# A minibinder against a bacterial DUF2019 domain-containing protein

The starting design is a helical minibinder of 73 residues, set against a largely helical site on a bacterial DUF2019 domain-containing protein.

Target sequence: MKRVKLRNLSVEQLVQLFADLSVQQDMAMMAMLQGDINKLYWKIEAVEDELKARPGDQRSALLPLYNHKNMQVRLKAAHATLALQPQTARAQLEAIAASGWQPQAGDAGMSLLSLDRGIYKPK

Starting binder: MKKVEIALKFLELLKENQEFYMGNEPSKDKLEELIEKFKKVKDEKEFEEAAEEVEEGYGFQHFKFVFKTLKEE

Binder helix 1 lies along target Met110, Leu113, Arg117 and Ile119, while helix 3 meets target Gln34, Asn38, Tyr41 and Trp42. From helix 4, Gln61 and His62 hydrogen-bond to target Asp107, Phe65 rests against target His79 and Tyr120, and Lys64 and Lys68 form salt bridges with acidic target residues.

All structures and binding effects here are computed, and none has been checked by experiment. Each variant is compared with the baseline, the best design up to that point. Mutations always refer to the binder.

## F20V

F20V, in helix 1, is expected to make little difference, and the baseline stays. Phe20 lies against target Gly106, Gly109 and Met110, whereas the smaller valine only grazes Gln102 and Gly106. The ring's packing appears dispensable.

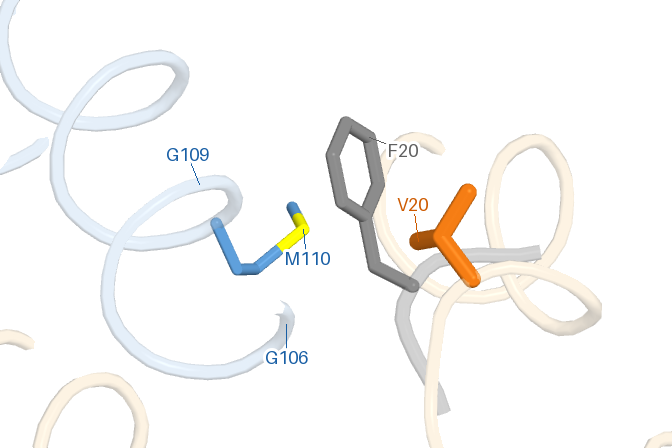
F20V beside target Gly106, Gly109 and Met110, with the old side chain in gray, the new one in orange and target residues in blue. Here and below, any dashes link polar atoms that lie close in one sampled model; some don't hold up in repeat predictions, and the text doesn't count them.

## Q61N

Q61N, in helix 4, is superior by the score and becomes the baseline. The shorter amide keeps the hydrogen bond to target Lys76 and the backbone bond to Asp107, but no longer packs against Leu75 or His79. Elsewhere, binder Lys9, Asn24 and Glu56 gain hydrogen bonds, so the benefit may come from a small adjustment of the whole interface.

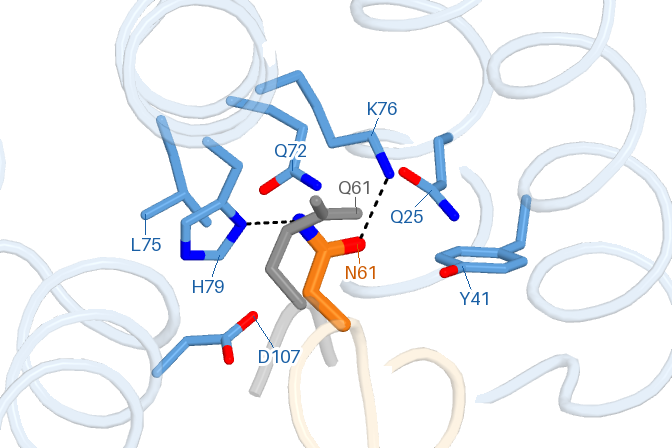
Q61N with target Leu75, Lys76, His79 and Asp107.

## F20H

With F20H, the design scores about level with the baseline and is not kept. Phe20 here contacts target Met110 and Leu113, while histidine merely brushes Gln102 and Gly106. As with valine, giving up this packing has no evident cost.

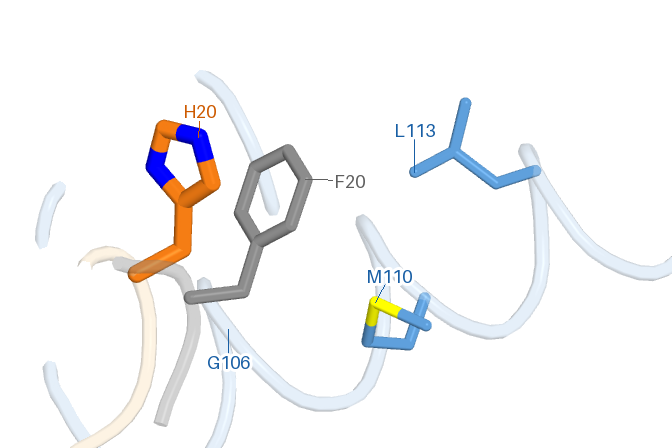
F20H near target Gly106, Met110 and Leu113.

## N61M and F65E

Together, N61M and F65E in helix 4 are expected to help greatly, and both are carried forward. Met61 gives up the hydrogen bond to target Lys76 but packs among Gln25, Tyr41, Leu75 and Lys76, retaining the backbone bond to Asp107. Where Phe65 contacted only target Tyr120, Glu65 hydrogen-bonds to both Tyr41 and Tyr120 and lies against His79.

Flexible methionine plausibly suits the irregular hollow, and a carboxylate can accept bonds from both tyrosine hydroxyls. How the gain divides between the mutations is unknown.

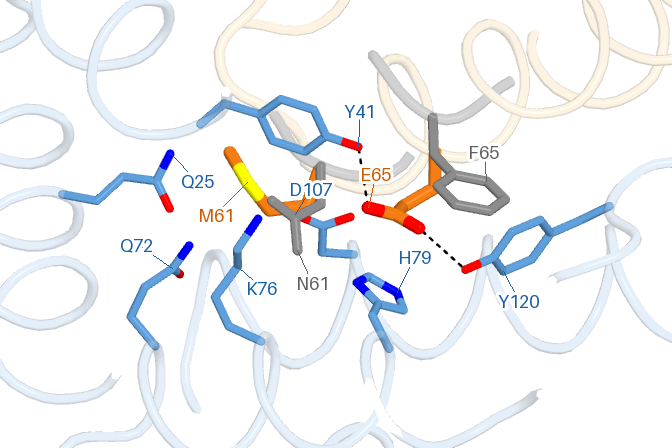
N61M and F65E among target Gln25, Tyr41, Lys76, His79 and Tyr120.

## E55F and K64M

The pairing of E55F in helix 3 with K64M in helix 4 is far inferior by the score and is dropped. Position 55 goes from marginal contact to a backbone bond with target Gln34. Met64 packs against target Tyr41 and Trp42 but cannot replace the lysine's hydrogen bond to Asn38. Binder Glu56 also loses hydrogen bonds to Asn38 and Trp42, suggesting that the added packing is a poor trade for these polar links.

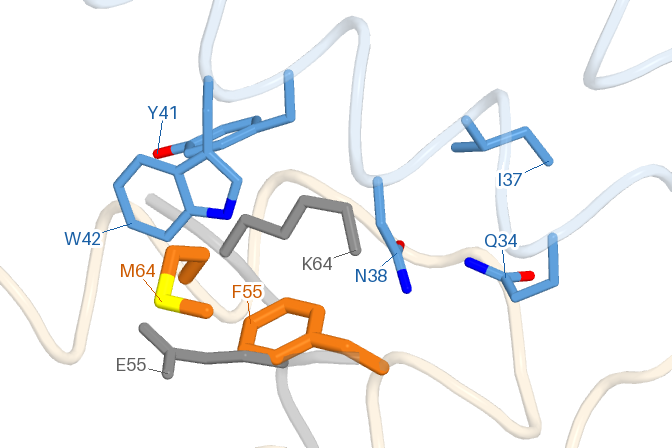
K64M and E55F with target Gln34, Asn38, Tyr41 and Trp42.

## M61N and V66A

M61N with V66A, both in helix 4, is expected to hurt badly, so the baseline holds. Asparagine now finds no stable contact in place of Met61's packing. Ala66 loses valine's contact with target Tyr120 and scarcely reaches Ile119. Both mutations remove nonpolar bulk, and either could account for the decline.

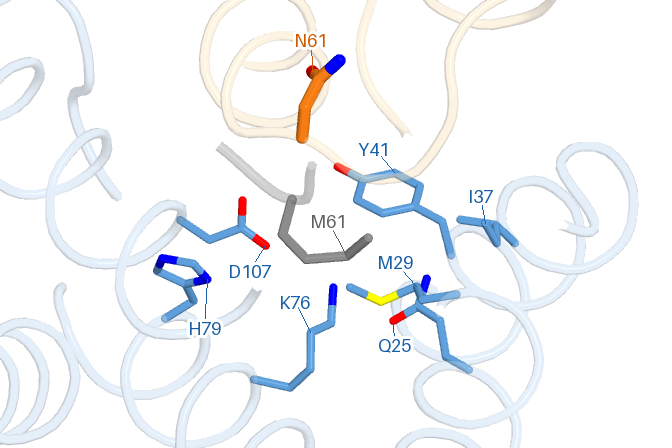
M61N near target Gln25, Tyr41, Lys76 and Asp107.

## K64Q

On its own, K64Q is much inferior by the score and is set aside. Glutamine still packs against target Tyr41, but the hydrogen bond to Asn38 disappears, as do binder Glu56's side-chain contacts with that residue. Polarity alone seems insufficient here, and lysine's reach or charge probably matters.

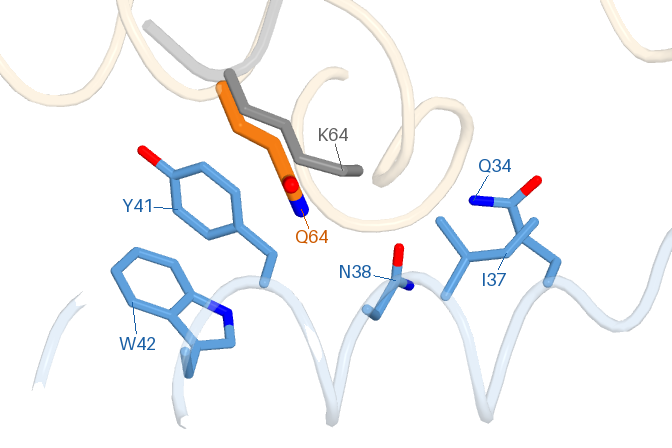
K64Q beside target Asn38, Tyr41 and Trp42.

## M61F

A large loss is expected from M61F, which is not adopted. The ring settles against target His79 and Tyr120, abandoning methionine's packing partners and the backbone bond to Asp107. Binder Glu56 loses hydrogen bonds too. A rigid aromatic group apparently fits poorly where the flexible chain lies.

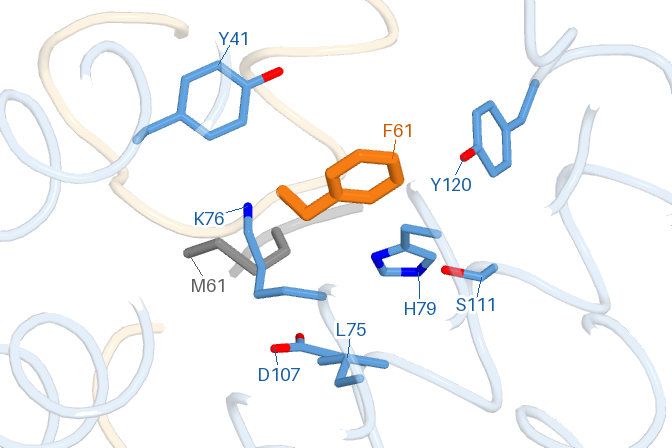
M61F with target Tyr41, Lys76, His79, Asp107 and Tyr120.

## K68M

K68M, further along helix 4, is expected to hurt substantially and is discarded. Lys68 hydrogen-bonds to target Tyr41 and lies against Glu45, whereas methionine only packs against Tyr41 and Trp42. Binder Glu56 also loses its bonds to target Asn38. A positive hydrogen-bond donor likely suits this acidic edge better than a nonpolar chain.

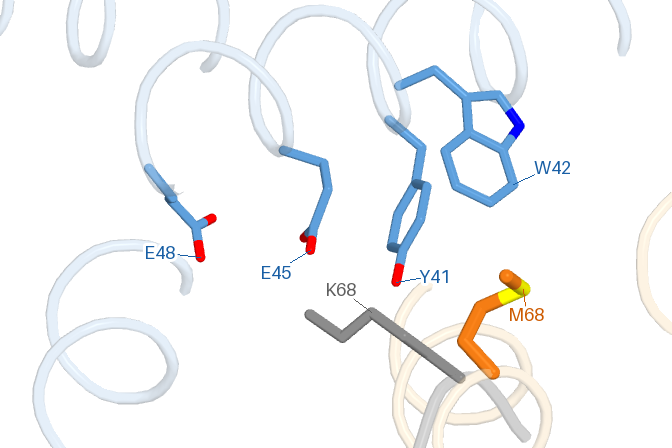
K68M near target Tyr41, Trp42, Glu45 and Glu48.

## F60K

F60K, in the loop before helix 4, is inferior by the score, leaving the baseline unchanged. Both side chains contact target Asp107, and lysine forms no salt bridge despite the opposite charge. The contacts do not explain the decline.

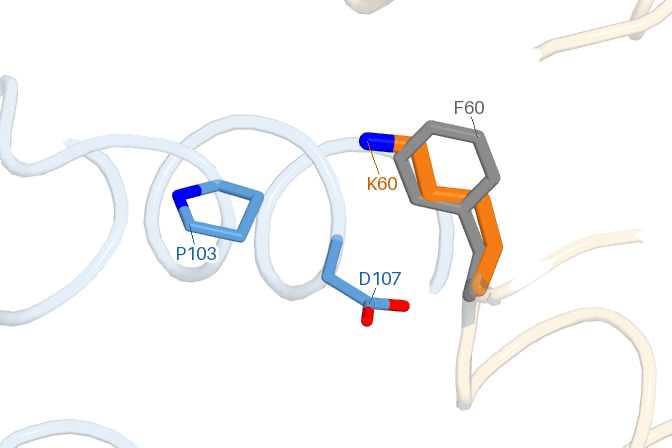
F60K beside target Pro103 and Asp107.

## K9E and F20V

Combining K9E and F20V in helix 1 is expected to be roughly neutral, and neither is kept. Position 9 touches target Ile119 with either charge. Val20 again gives up the ring's packing, here against target Gly106, Gly109, Met110 and Leu113. Both positions look tolerant.

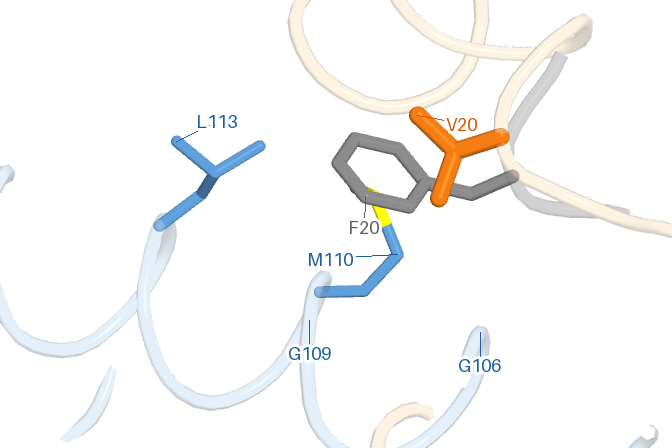
F20V with target Gly106, Gly109, Met110 and Leu113.

## H62T and E72D

H62T with E72D, both in helix 4, is expected to help, and this variant becomes the baseline. Thr62 keeps histidine's bonds to target Asp107 and its packing against Met110 and Ser111. It adds hydrogen bonds to Ser111 and to the backbone of both Asp107 and Ser111, while binder Phe60 and Phe63 gain contact with Met110.

Glu72 sits near the like-charged target Glu45, whereas the shorter Asp72 only skims Lys123. A closely fitting hydroxyl and reduced repulsion are both plausible contributors, but neither is tested alone.

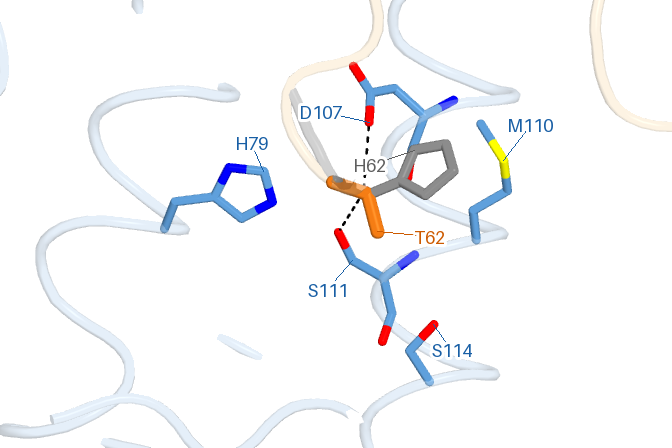
H62T among target Asp107, Met110, Ser111 and Ser114.

## N17M and M61Y

By the score, N17M in helix 1 combined with M61Y is far inferior, and it is not retained. Position 17 contacts target Leu113 before and after. Tyr61 keeps the backbone bond to target Asp107 but turns toward Met29 and Ile37, leaving methionine's site. Given the phenylalanine result, the ring is the likelier cause.

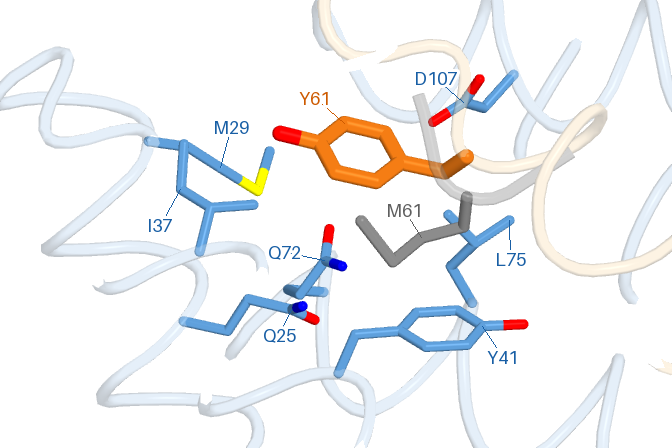
M61Y with target Gln25, Met29, Ile37, Tyr41 and Asp107.

## E55L and F60K

E55L together with F60K is expected to hurt, so the baseline remains. Leu55 gains packing against target Trp42, where glutamate had only a faint contact with Asn38. Lys60 stays beside target Asp107 but loses phenylalanine's contact with Met110, as does binder Phe63. Since F60K was unfavorable alone, it may explain this result too.

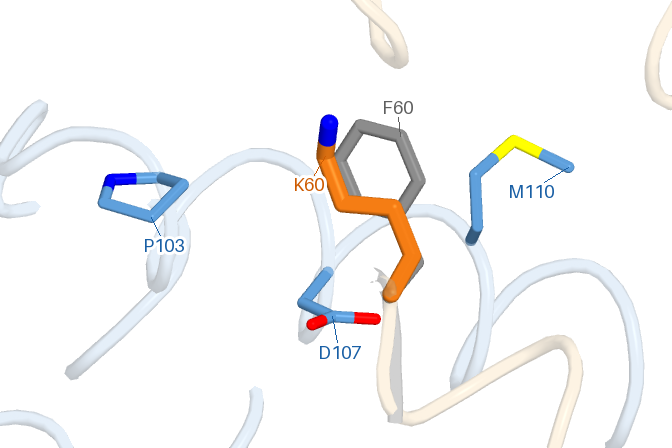
F60K near target Pro103, Asp107 and Met110.

## G57S and K64M

The variant carrying G57S in helix 3 and K64M is much inferior by the score and goes no further. Position 57 hardly reaches target Gln34 as either residue. Met64 again exchanges the bond to target Asn38 for packing against Trp42, and binder Glu56 loses its backbone bonds to Gln34 and Asn38. This fits the other replacements of Lys64, though serine could also contribute.

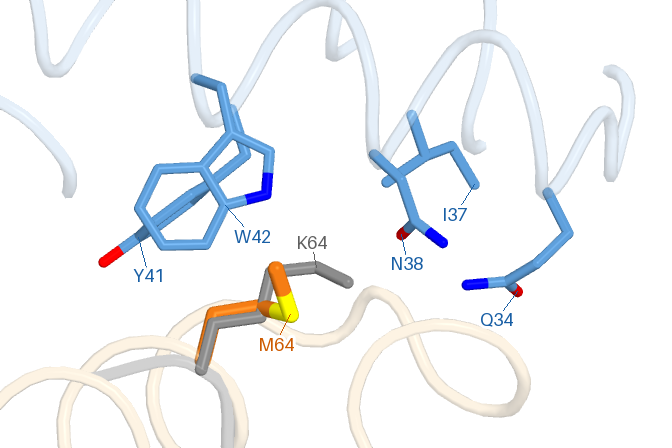
K64M beside target Gln34, Asn38, Tyr41 and Trp42.

## E16K and E56M

E16K in helix 1 and E56M in helix 3 are jointly expected to hurt and are left out. Position 16 has no lasting target contact in either form, and Met56 preserves glutamate's backbone bonds to target Gln34 and Asn38. Binder Thr62 loses its bond to the backbone of target Ser111, but the contacts offer no clear cause.

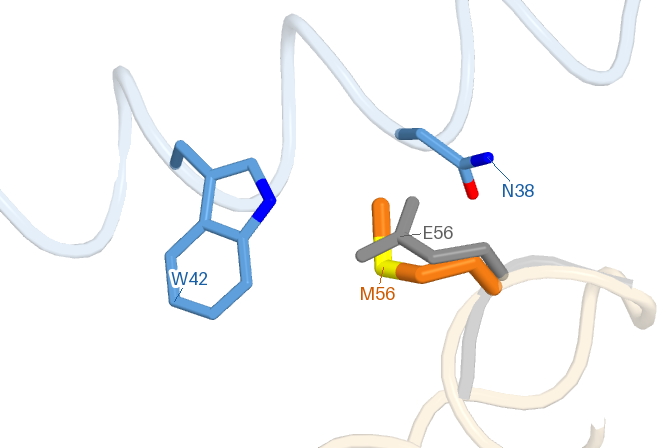
E56M with target Asn38 and Trp42.

## The final design

The best design carries Q61M, H62T, F65E and E72D. It is far superior to the start by the score, and its interface is predicted with confidence.

Final binder: MKKVEIALKFLELLKENQEFYMGNEPSKDKLEELIEKFKKVKDEKEFEEAAEEVEEGYGFMTFKEVFKTLKDE

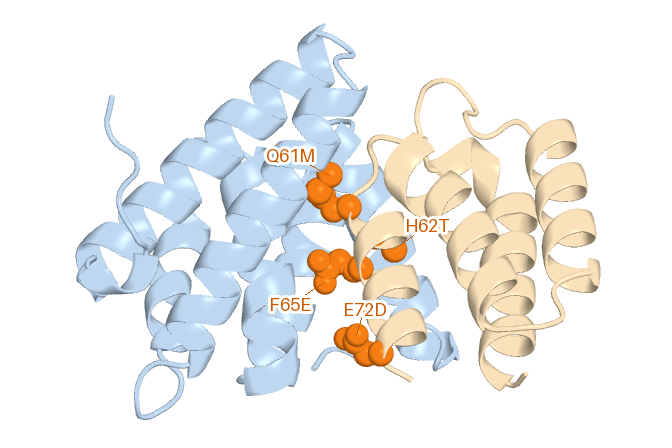
The final complex, with the target in pale blue, the binder in pale orange and side chains that differ from the start as orange spheres.

## What this target wants from a binder

The predictions favor an interface centered on binder helix 4. Position 61 does best with a flexible nonpolar chain among target Gln25, Tyr41, Leu75 and Lys76. A small hydroxyl residue at 62 bonds to target Asp107 and Ser111, and a carboxylate at 65 links target Tyr41 and Tyr120, although each was introduced alongside another mutation. Lysines are favored at 64 and 68, donating hydrogen bonds to target Asn38 and Tyr41.

Around this core, the models favor keeping Phe60 beside target Asp107 and Met110 and, less certainly, Val66 against Tyr120 and Glu56 beside Asn38. Helix 1 covers target Met110, Leu113 and Ile119, with latitude at binder positions 9 and 20. The predictions argue against aromatic rings at 61, lysine at 60, and uncharged replacements for Lys64 or Lys68, even those that add packing against target Trp42.